Mutational analysis of a minibinder against a DUF3127 domain-containing protein

The starting design was a helical minibinder of 79 residues, set against the strands and adjoining loops of a DUF3127 domain-containing protein from Bacteroidota. All structures and outcomes described here were computed, and they remain plausible predictions untested by experiment.

Target sequence: MSFEITGKLVVKYNTMQRSETFKTREFVIEKSDDINGRVITNYIKFQAVQDRTAIVDRFQEGENVKVYFNIKGTRWEKDGKVNYITNLDAWRMESIVANTPGVDPQPNYGGSQEFSGGAAPAATSNVDDLPF

Starting design: SEFLRDFDIERYSDANEFLEVLARFRREYERRLGGDGRLFREMARALRRARDADPEEMRYLMDQLSYLSDRMKEELEAQ

This is the structural model for those sequences.
Amino acid sequence: MSFEITGKLVVKYNTMQRSETFKTREFVIEKSDDINGRVITNYIKFQAVQDRTAIVDRFQEGENVKVYFNIKGTRWEKDGKVNYITNLDAWRMESIVANTPGVDPQPNYGGSQEFSGGAAPAATSNVDDLPF
Amino acid sequence: SEFLRDFDIERYSDANEFLEVLARFRREYERRLGGDGRLFREMARALRRARDADPEEMRYLMDQLSYLSDRMKEELEAQ
């Protein structure tokens, strides 16, 4: 199943040659979401493997990007203990700075000015309410 | 083929178990692929490392094992 996310590329790790035939690269996306004036920030580590390690090359730390990825989960037993490993396997990356001042469908509008015709006071955050 | 069915990393959750599968079919694998055992050797090495890996190592080792398994299956099916 394929997913996508937008955020800021904040860490670019070096490509690691794990073996003669296998290489990986990690990077971190800062995702900040504004939900009714409440900002929630997550730092999300992605992995790219093999030829996909190059998708990060053309981007700089600080750039806003869209990342396309798969969620990959593995169950593995070691010494009688079961382990569950989740990877976010990135396969495509695009810039979003040059094209759109907004983001893809966003629950927040930064300032809510797009709906200023009925702009509600943002300070009345009902703790258990979402937009609508 | 029963070899291809048994040669699936997803059927095994224990590295030692899959290492025994590799050992049983080593000669068949090498014969069908013309004696180039690189993928076989890398698979065996990755499985041995998985026995001792910490969680950070397991993150890339599982992807490596999946990649190698797929590559080996693809090469065997192309025969």

Helix 4 of the binder supplied much of the interface. Its Met58 and Met62 lay against target Trp76, Arg59 and Asp63 formed salt bridges with target Glu26 and Lys72 respectively, and Gln64 and Tyr67 rested on target Phe22. Helix 3 met target Ser19, Glu20 and Thr21 at one end and Trp76 at the other. In the binder's loops, the backbones of Ser13 and Ala53 hydrogen-bonded to target Glu77 and Lys78 respectively. Each trial mutated the best binder found up to that point, termed the working design.

(1) The binder bearing Glu42→Asp was predicted to outperform the starting design. On helix 3, the glutamate had hydrogen-bonded to target Ser19 and Thr21 while pressing against Glu20, another negatively charged residue. Aspartate, one methylene shorter, kept both hydrogen-bond partners and no longer pressed on Glu20, although the charges remained close. Binder Arg41 also gained a salt bridge to Glu20, and binder Leu39 settled against Thr21. The shorter side chain probably fitted this turn of the target more comfortably, and it was carried forward.

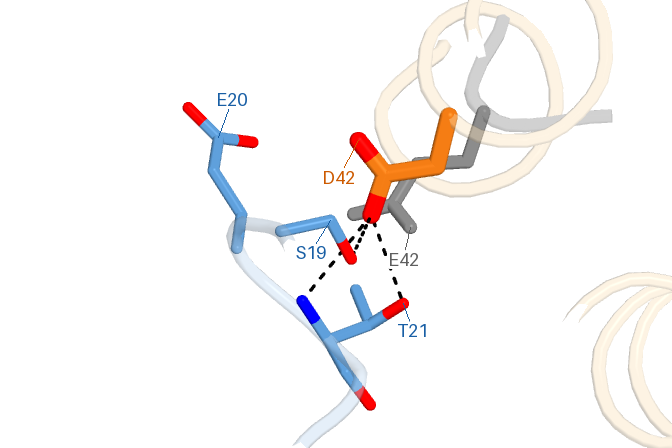
Glu42→Asp beside target Ser19, Glu20 and Thr21, with the old side chain in gray, the new one in orange and the target residues in blue. These views use one predicted model apiece and draw its polar contacts as dashes; the text counts only contacts that most of the models share.

(2) Gln64→Tyr pushed predicted binding sharply downward. The glutamine, on helix 4, had hydrogen-bonded to target Ser19 and leaned on Phe22. With tyrosine, the binder could not be placed reliably on the target. The ring may have been too large for the site, but there were no new contacts against which to check that idea.

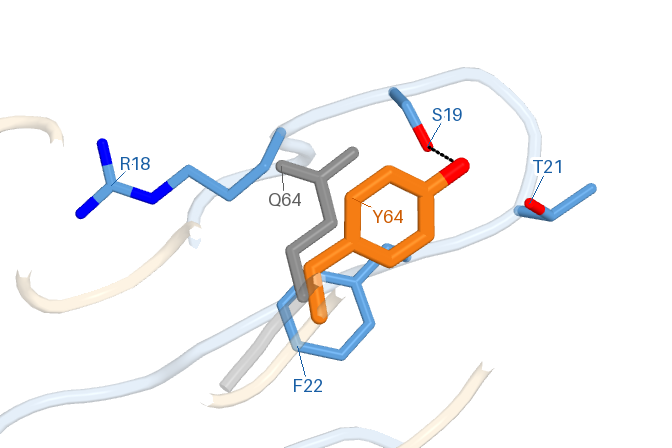
Gln64→Tyr with target Arg18, Ser19, Thr21 and Phe22.

(3) With Arg38→Tyr, modelled binding was essentially unaffected. The arginine on helix 3 had rested against target Glu20 and Thr21, and tyrosine hydrogen-bonded to the former while still touching the latter. The binder shifted, its Arg45 replacing Arg41 as the salt-bridge partner of Glu20. It gained contacts with target Arg75 but lost others with Trp76 and Lys78. These exchanges apparently cancelled out, and Arg38 was retained.

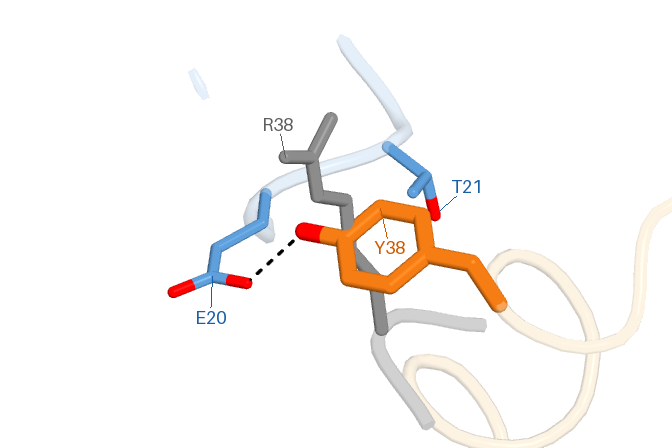
Arg38→Tyr next to target Glu20 and Thr21.

(4) The binder carrying Ala53→Tyr fell far short of the working design in the prediction. Ala53, in the loop between helices 3 and 4, had hydrogen-bonded through its backbone to target Lys78, whereas the variant had no dependable bound arrangement. Since tyrosine offers the same backbone groups, the likely difficulty was fitting its bulk into this loop.

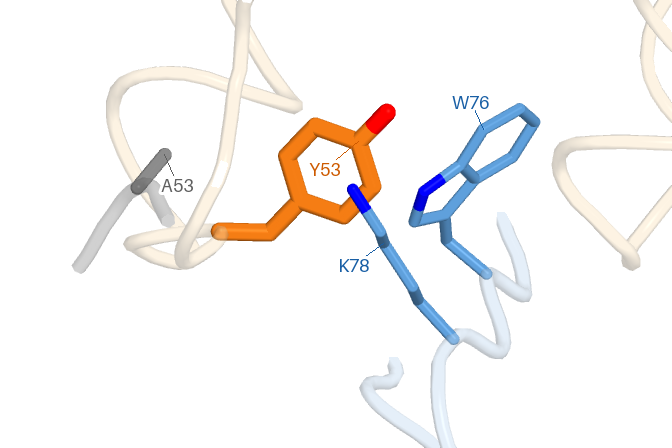
Ala53→Tyr with target Trp76 and Lys78.

(5) Ala50→Gly + Glu56→Ala drove computed binding steeply down. Ala50 on helix 3 had touched target Trp76, and Glu56 on helix 4 had formed a salt bridge with target Lys45 while lying near the like-charged Glu26. No trustworthy placement emerged for the variant. Glycine could have loosened the helix, and alanine could not keep the salt bridge, but the two effects were not separable.

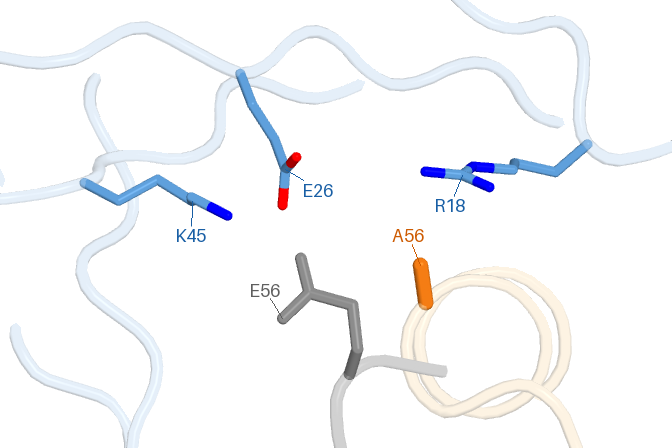
Glu56→Ala with target Arg18, Glu26 and Lys45, the variant superimposed on the earlier design's pose.

(6) In the case of Ala50→Arg + Gln64→Val, predicted binding stayed about level. Arginine only grazed target Trp76, on which alanine had rested, and valine kept the contact with target Phe22 but gave up the hydrogen bond to Ser19. The binder moved so that its Tyr60 bonded to Ser19 and its Asp36 to target Gln50, while its Asp42 lost Ser19 and its Arg41 lost Glu20. Gln64 thus seemed replaceable by a compact residue, at least in this pairing. Neither mutation was kept.

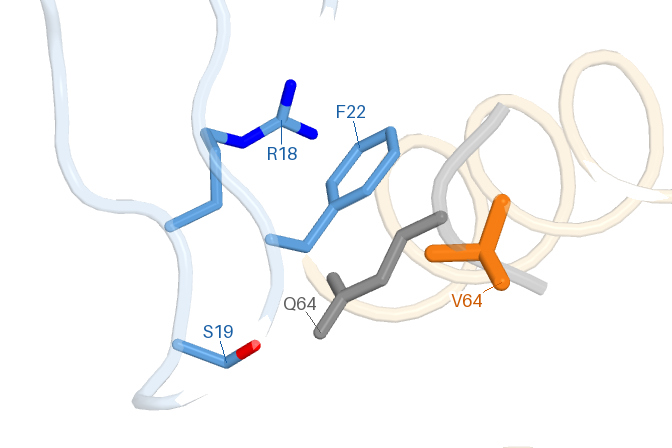
Gln64→Val with target Arg18, Ser19 and Phe22.

(7) The binder bearing Arg59→Gln was predicted to underperform the working design. On helix 4, arginine had lain across target Ile85 and Asn87, despite the nearby positive charge of Lys45. Glutamine kept the Ile85 contact and the backbone hydrogen bond to Asn87, and added a bond to the backbone of target Thr86, but no longer lay against Asn87. The reach of arginine may have been worth more than the added bond.

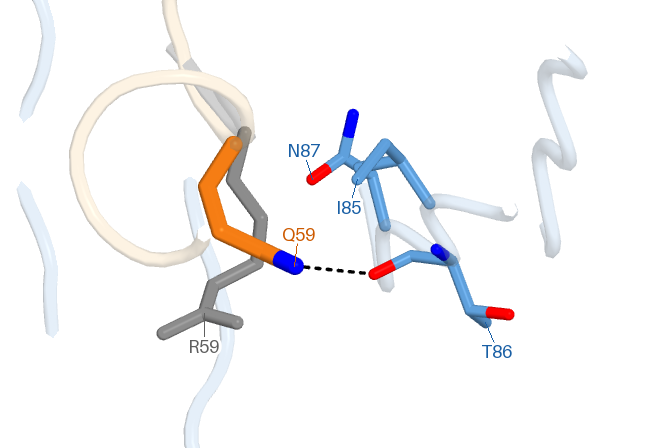
Arg59→Gln alongside target Ile85, Thr86 and Asn87.

(8) Ser13→His + Gln64→Lys sent expected binding far downward. Ser13, in the loop before helix 2, had paired backbone to backbone with target Glu77, and Gln64 had engaged target Ser19 and Phe22. The variant's position on the target was too uncertain to interpret. Together with trials 2 and 6, this was consistent with limited room at position 64, although the histidine could equally have been responsible.

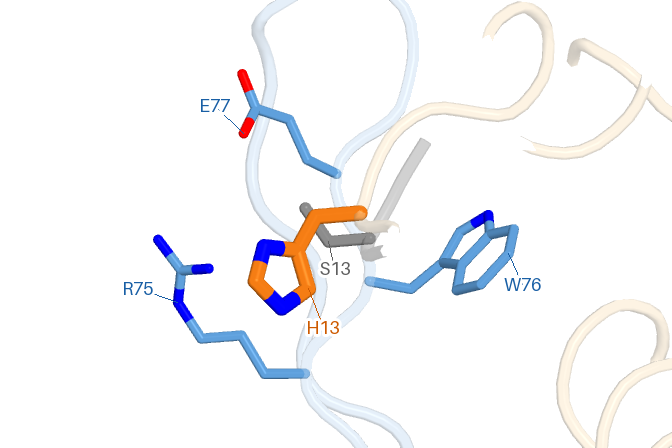
Ser13→His with target Arg75, Trp76 and Glu77, the variant overlaid on the earlier design's pose.

(9) With Ala53→Arg, modelled binding suffered severely. As with tyrosine, a complex in which this loop bonded to target Lys78 gave way to one that could not be reliably defined. Repulsion from the lysine was possible, but neutral tyrosine had fared similarly, so size was the simpler inference.

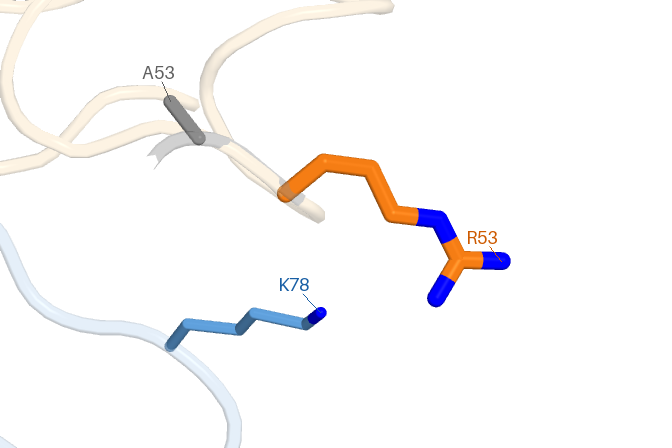
Ala53→Arg near target Lys78.

(10) The binder with Glu56→Asn + Arg59→Gln ranked below the working design in predicted binding. Asparagine removed the like-charge approach to target Glu26, but also the salt bridge to Lys45, and found no stable partner. Gln59 bonded only to the backbone of target Thr86. Elsewhere, binder Asp63 lost its salt bridge to target Lys72, while new nonpolar contacts formed with Trp76 and Ile85. Because Arg59→Gln had been unfavorable alone, the decline could not be assigned to Asn56.

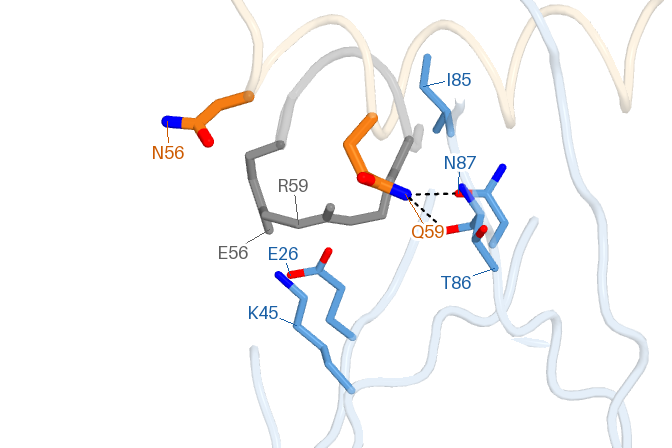
Glu56→Asn + Arg59→Gln with target Glu26, Lys45, Ile85, Thr86 and Asn87.

(11) Ala50→Leu + Tyr60→Trp moved computed binding downward. Both larger residues kept their predecessors' partners, target Trp76 for position 50 and Arg18 for position 60 on helix 4. Around them, binder Ile9 gained contact with Trp76, Met58 exchanged Trp76 for target Asn83, and Leu39 and Arg59 no longer rested on target Thr21 and Asn87 respectively. The added bulk appeared to disturb the surrounding fit.

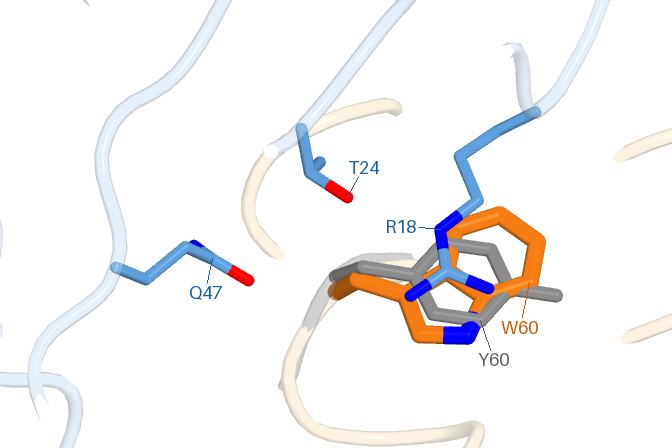
Tyr60→Trp with target Arg18, Thr24 and Gln47.

(12) With Met62→Ile + Asp63→Ser, predicted binding improved greatly. On helix 4, methionine had touched target Thr74 and Trp76, whereas isoleucine touched Thr74 and Ile85. Aspartate had formed a salt bridge with target Lys72 but also lain close to the negative Asp89. Serine shed both interactions, along with contacts to Val49 and Asn87, while keeping Phe22 and the hydrogen bond to Gln47. Binder Arg59 gained a hydrogen bond to Asn87, and the backbone of binder Tyr12 gained one to Lys72. Relief of repulsion, a closer fit of the branched side chain, or both may have accounted for the gain. The pair entered the working design.

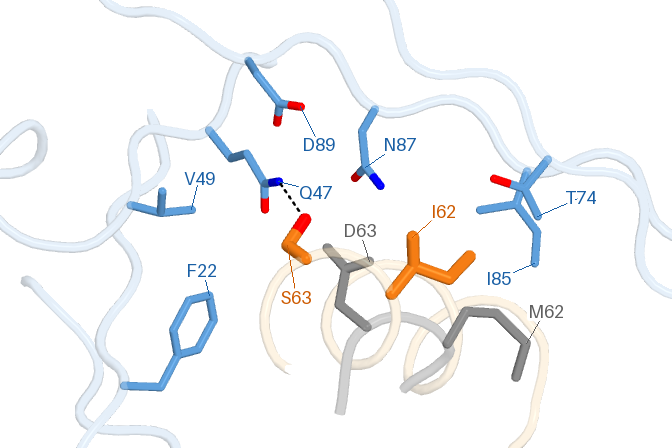
Met62→Ile + Asp63→Ser with target Phe22, Gln47, Val49, Thr74, Ile85, Asn87 and Asp89.

(13) The binder bearing Ser66→Glu was predicted to perform far below the new working design. Ser66 on helix 4 had made no persistent contact, and glutamate formed a salt bridge with target Lys72. However, binder Tyr12 lost its backbone bond to that lysine, and binder Ser13 and Asp14 lost the backbone pairing and salt bridge that they had by then formed with target Arg75. The glutamate may have competed for Lys72 and so dislodged the loop.

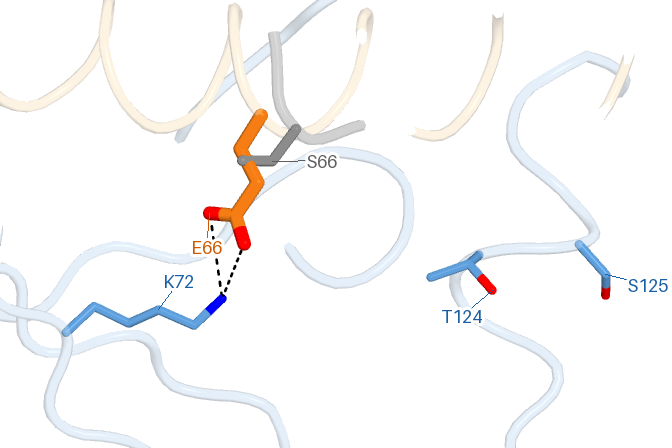
Ser66→Glu with target Lys72, Thr124 and Ser125.

(14) Tyr12→Leu + Ser13→Ile pushed modelled binding strongly downward. The original loop residues had made backbone hydrogen bonds to target Lys72 and Arg75, but leucine merely brushed Arg75 and isoleucine had no lasting contact. Binder Asp14 and Ala15 also lost their hold on Arg75, and Ala15 left target Trp76. One or both side chains probably altered the loop shape on which the backbone bonds depended.

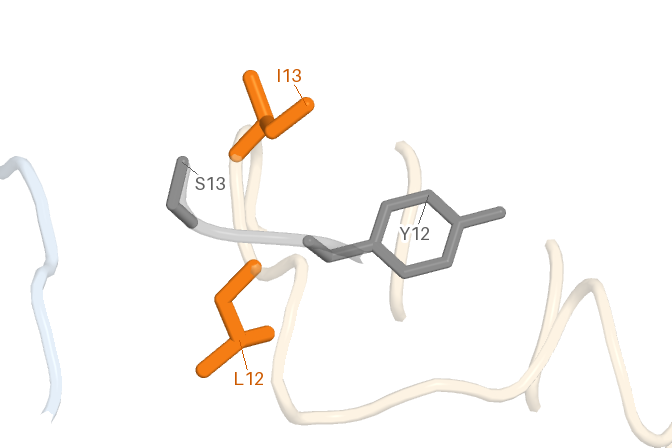
Tyr12→Leu + Ser13→Ile, with the old binder laid onto the new pose and no target residue near enough to be drawn.

(15) In the case of Arg51→Leu + Arg59→Lys, expected binding suffered heavily. Position 51 on helix 3 kept its backbone bond to target Lys78. Lys59 still touched target Ile85 and bonded through its backbone to Asn87, but lacked arginine's salt bridge to Glu26 and its side-chain hydrogen bonds to Gln47 and Asn87. The backbone bonds from binder Tyr12 and Ser13 also disappeared. This suggested that charge alone could not replace arginine's branched guanidinium group, although a contribution from Leu51 was not excluded.

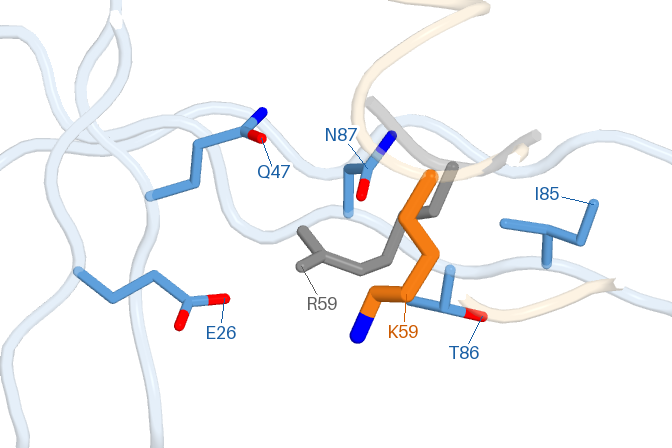
Arg59→Lys with target Glu26, Gln47, Ile85, Thr86 and Asn87.

(16) The binder carrying Ala53→Met + Met58→Ile trailed the working design by a wide margin in the prediction. Met53 lost the backbone bond to target Lys78, while Ile58 on helix 4 kept methionine's contacts with target Trp76 and Ile85. Binder Asn16 lost a bond to the backbone of target Glu77, and binder Ile62 parted from Ile85. The result agreed with the earlier enlargements of Ala53, though Ile58 was not tested alone.

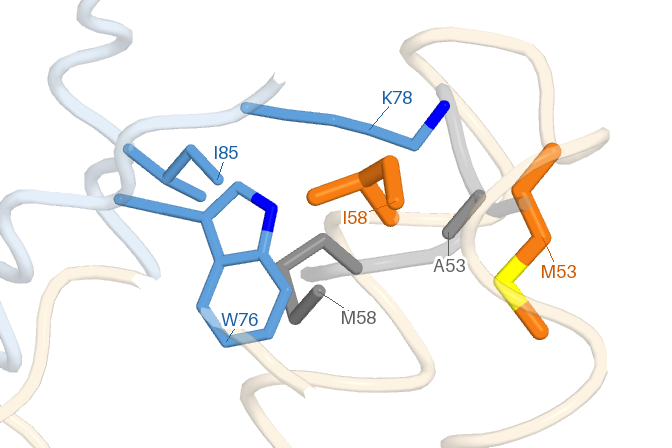
Ala53→Met + Met58→Ile with target Trp76, Lys78 and Ile85.

The best design was therefore that of trial 12, carrying Glu42→Asp + Met62→Ile + Asp63→Ser. It was predicted to bind far better than the starting design, and its interface was modelled with confidence.

Final design: SEFLRDFDIERYSDANEFLEVLARFRREYERRLGGDGRLFRDMARALRRARDADPEEMRYLISQLSYLSDRMKEELEAQ

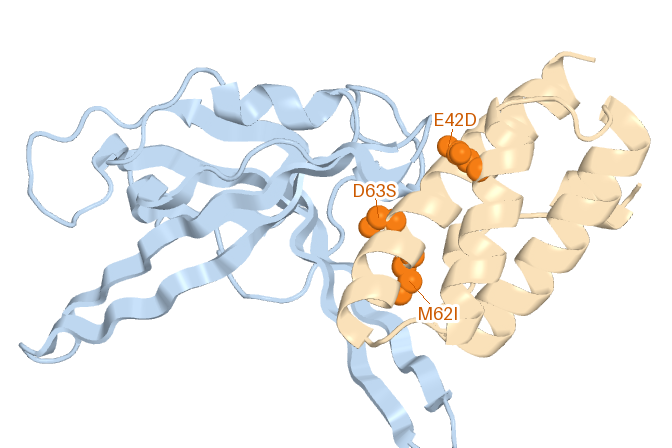
The whole final complex, with the target in pale blue, the binder in pale orange and the side chains that differ from the start as orange spheres.

Overall, the predictions favored an interface centered on helix 4. Nonpolar Met58 and Ile62 covered target Thr74, Trp76 and Ile85, and an arginine at position 59 linked target Glu26, Gln47 and Asn87. A small neutral serine at 63 was favored together with Ile62, while Gln64 and aromatic Tyr67 covered target Phe22. On helix 3, the shorter acid at 42 suited target Ser19 and Thr21, with binder Arg41 answering the charge of Glu20. The loops completed the interface largely through their backbones, binder residues 12 to 16 running along the target strand from Lys72 to Glu77 and the small Ala53 meeting Lys78.

The predictions disfavored large residues at binder position 53, tyrosine at 64, glutamine at 59 and glutamate at 66. Paired mutations cast further doubt on lysine at 59 or 64 and on branched nonpolar residues at 12 and 13. Against this target, they favored a compact fit and intact backbone pairing over added bulk or an extra salt bridge.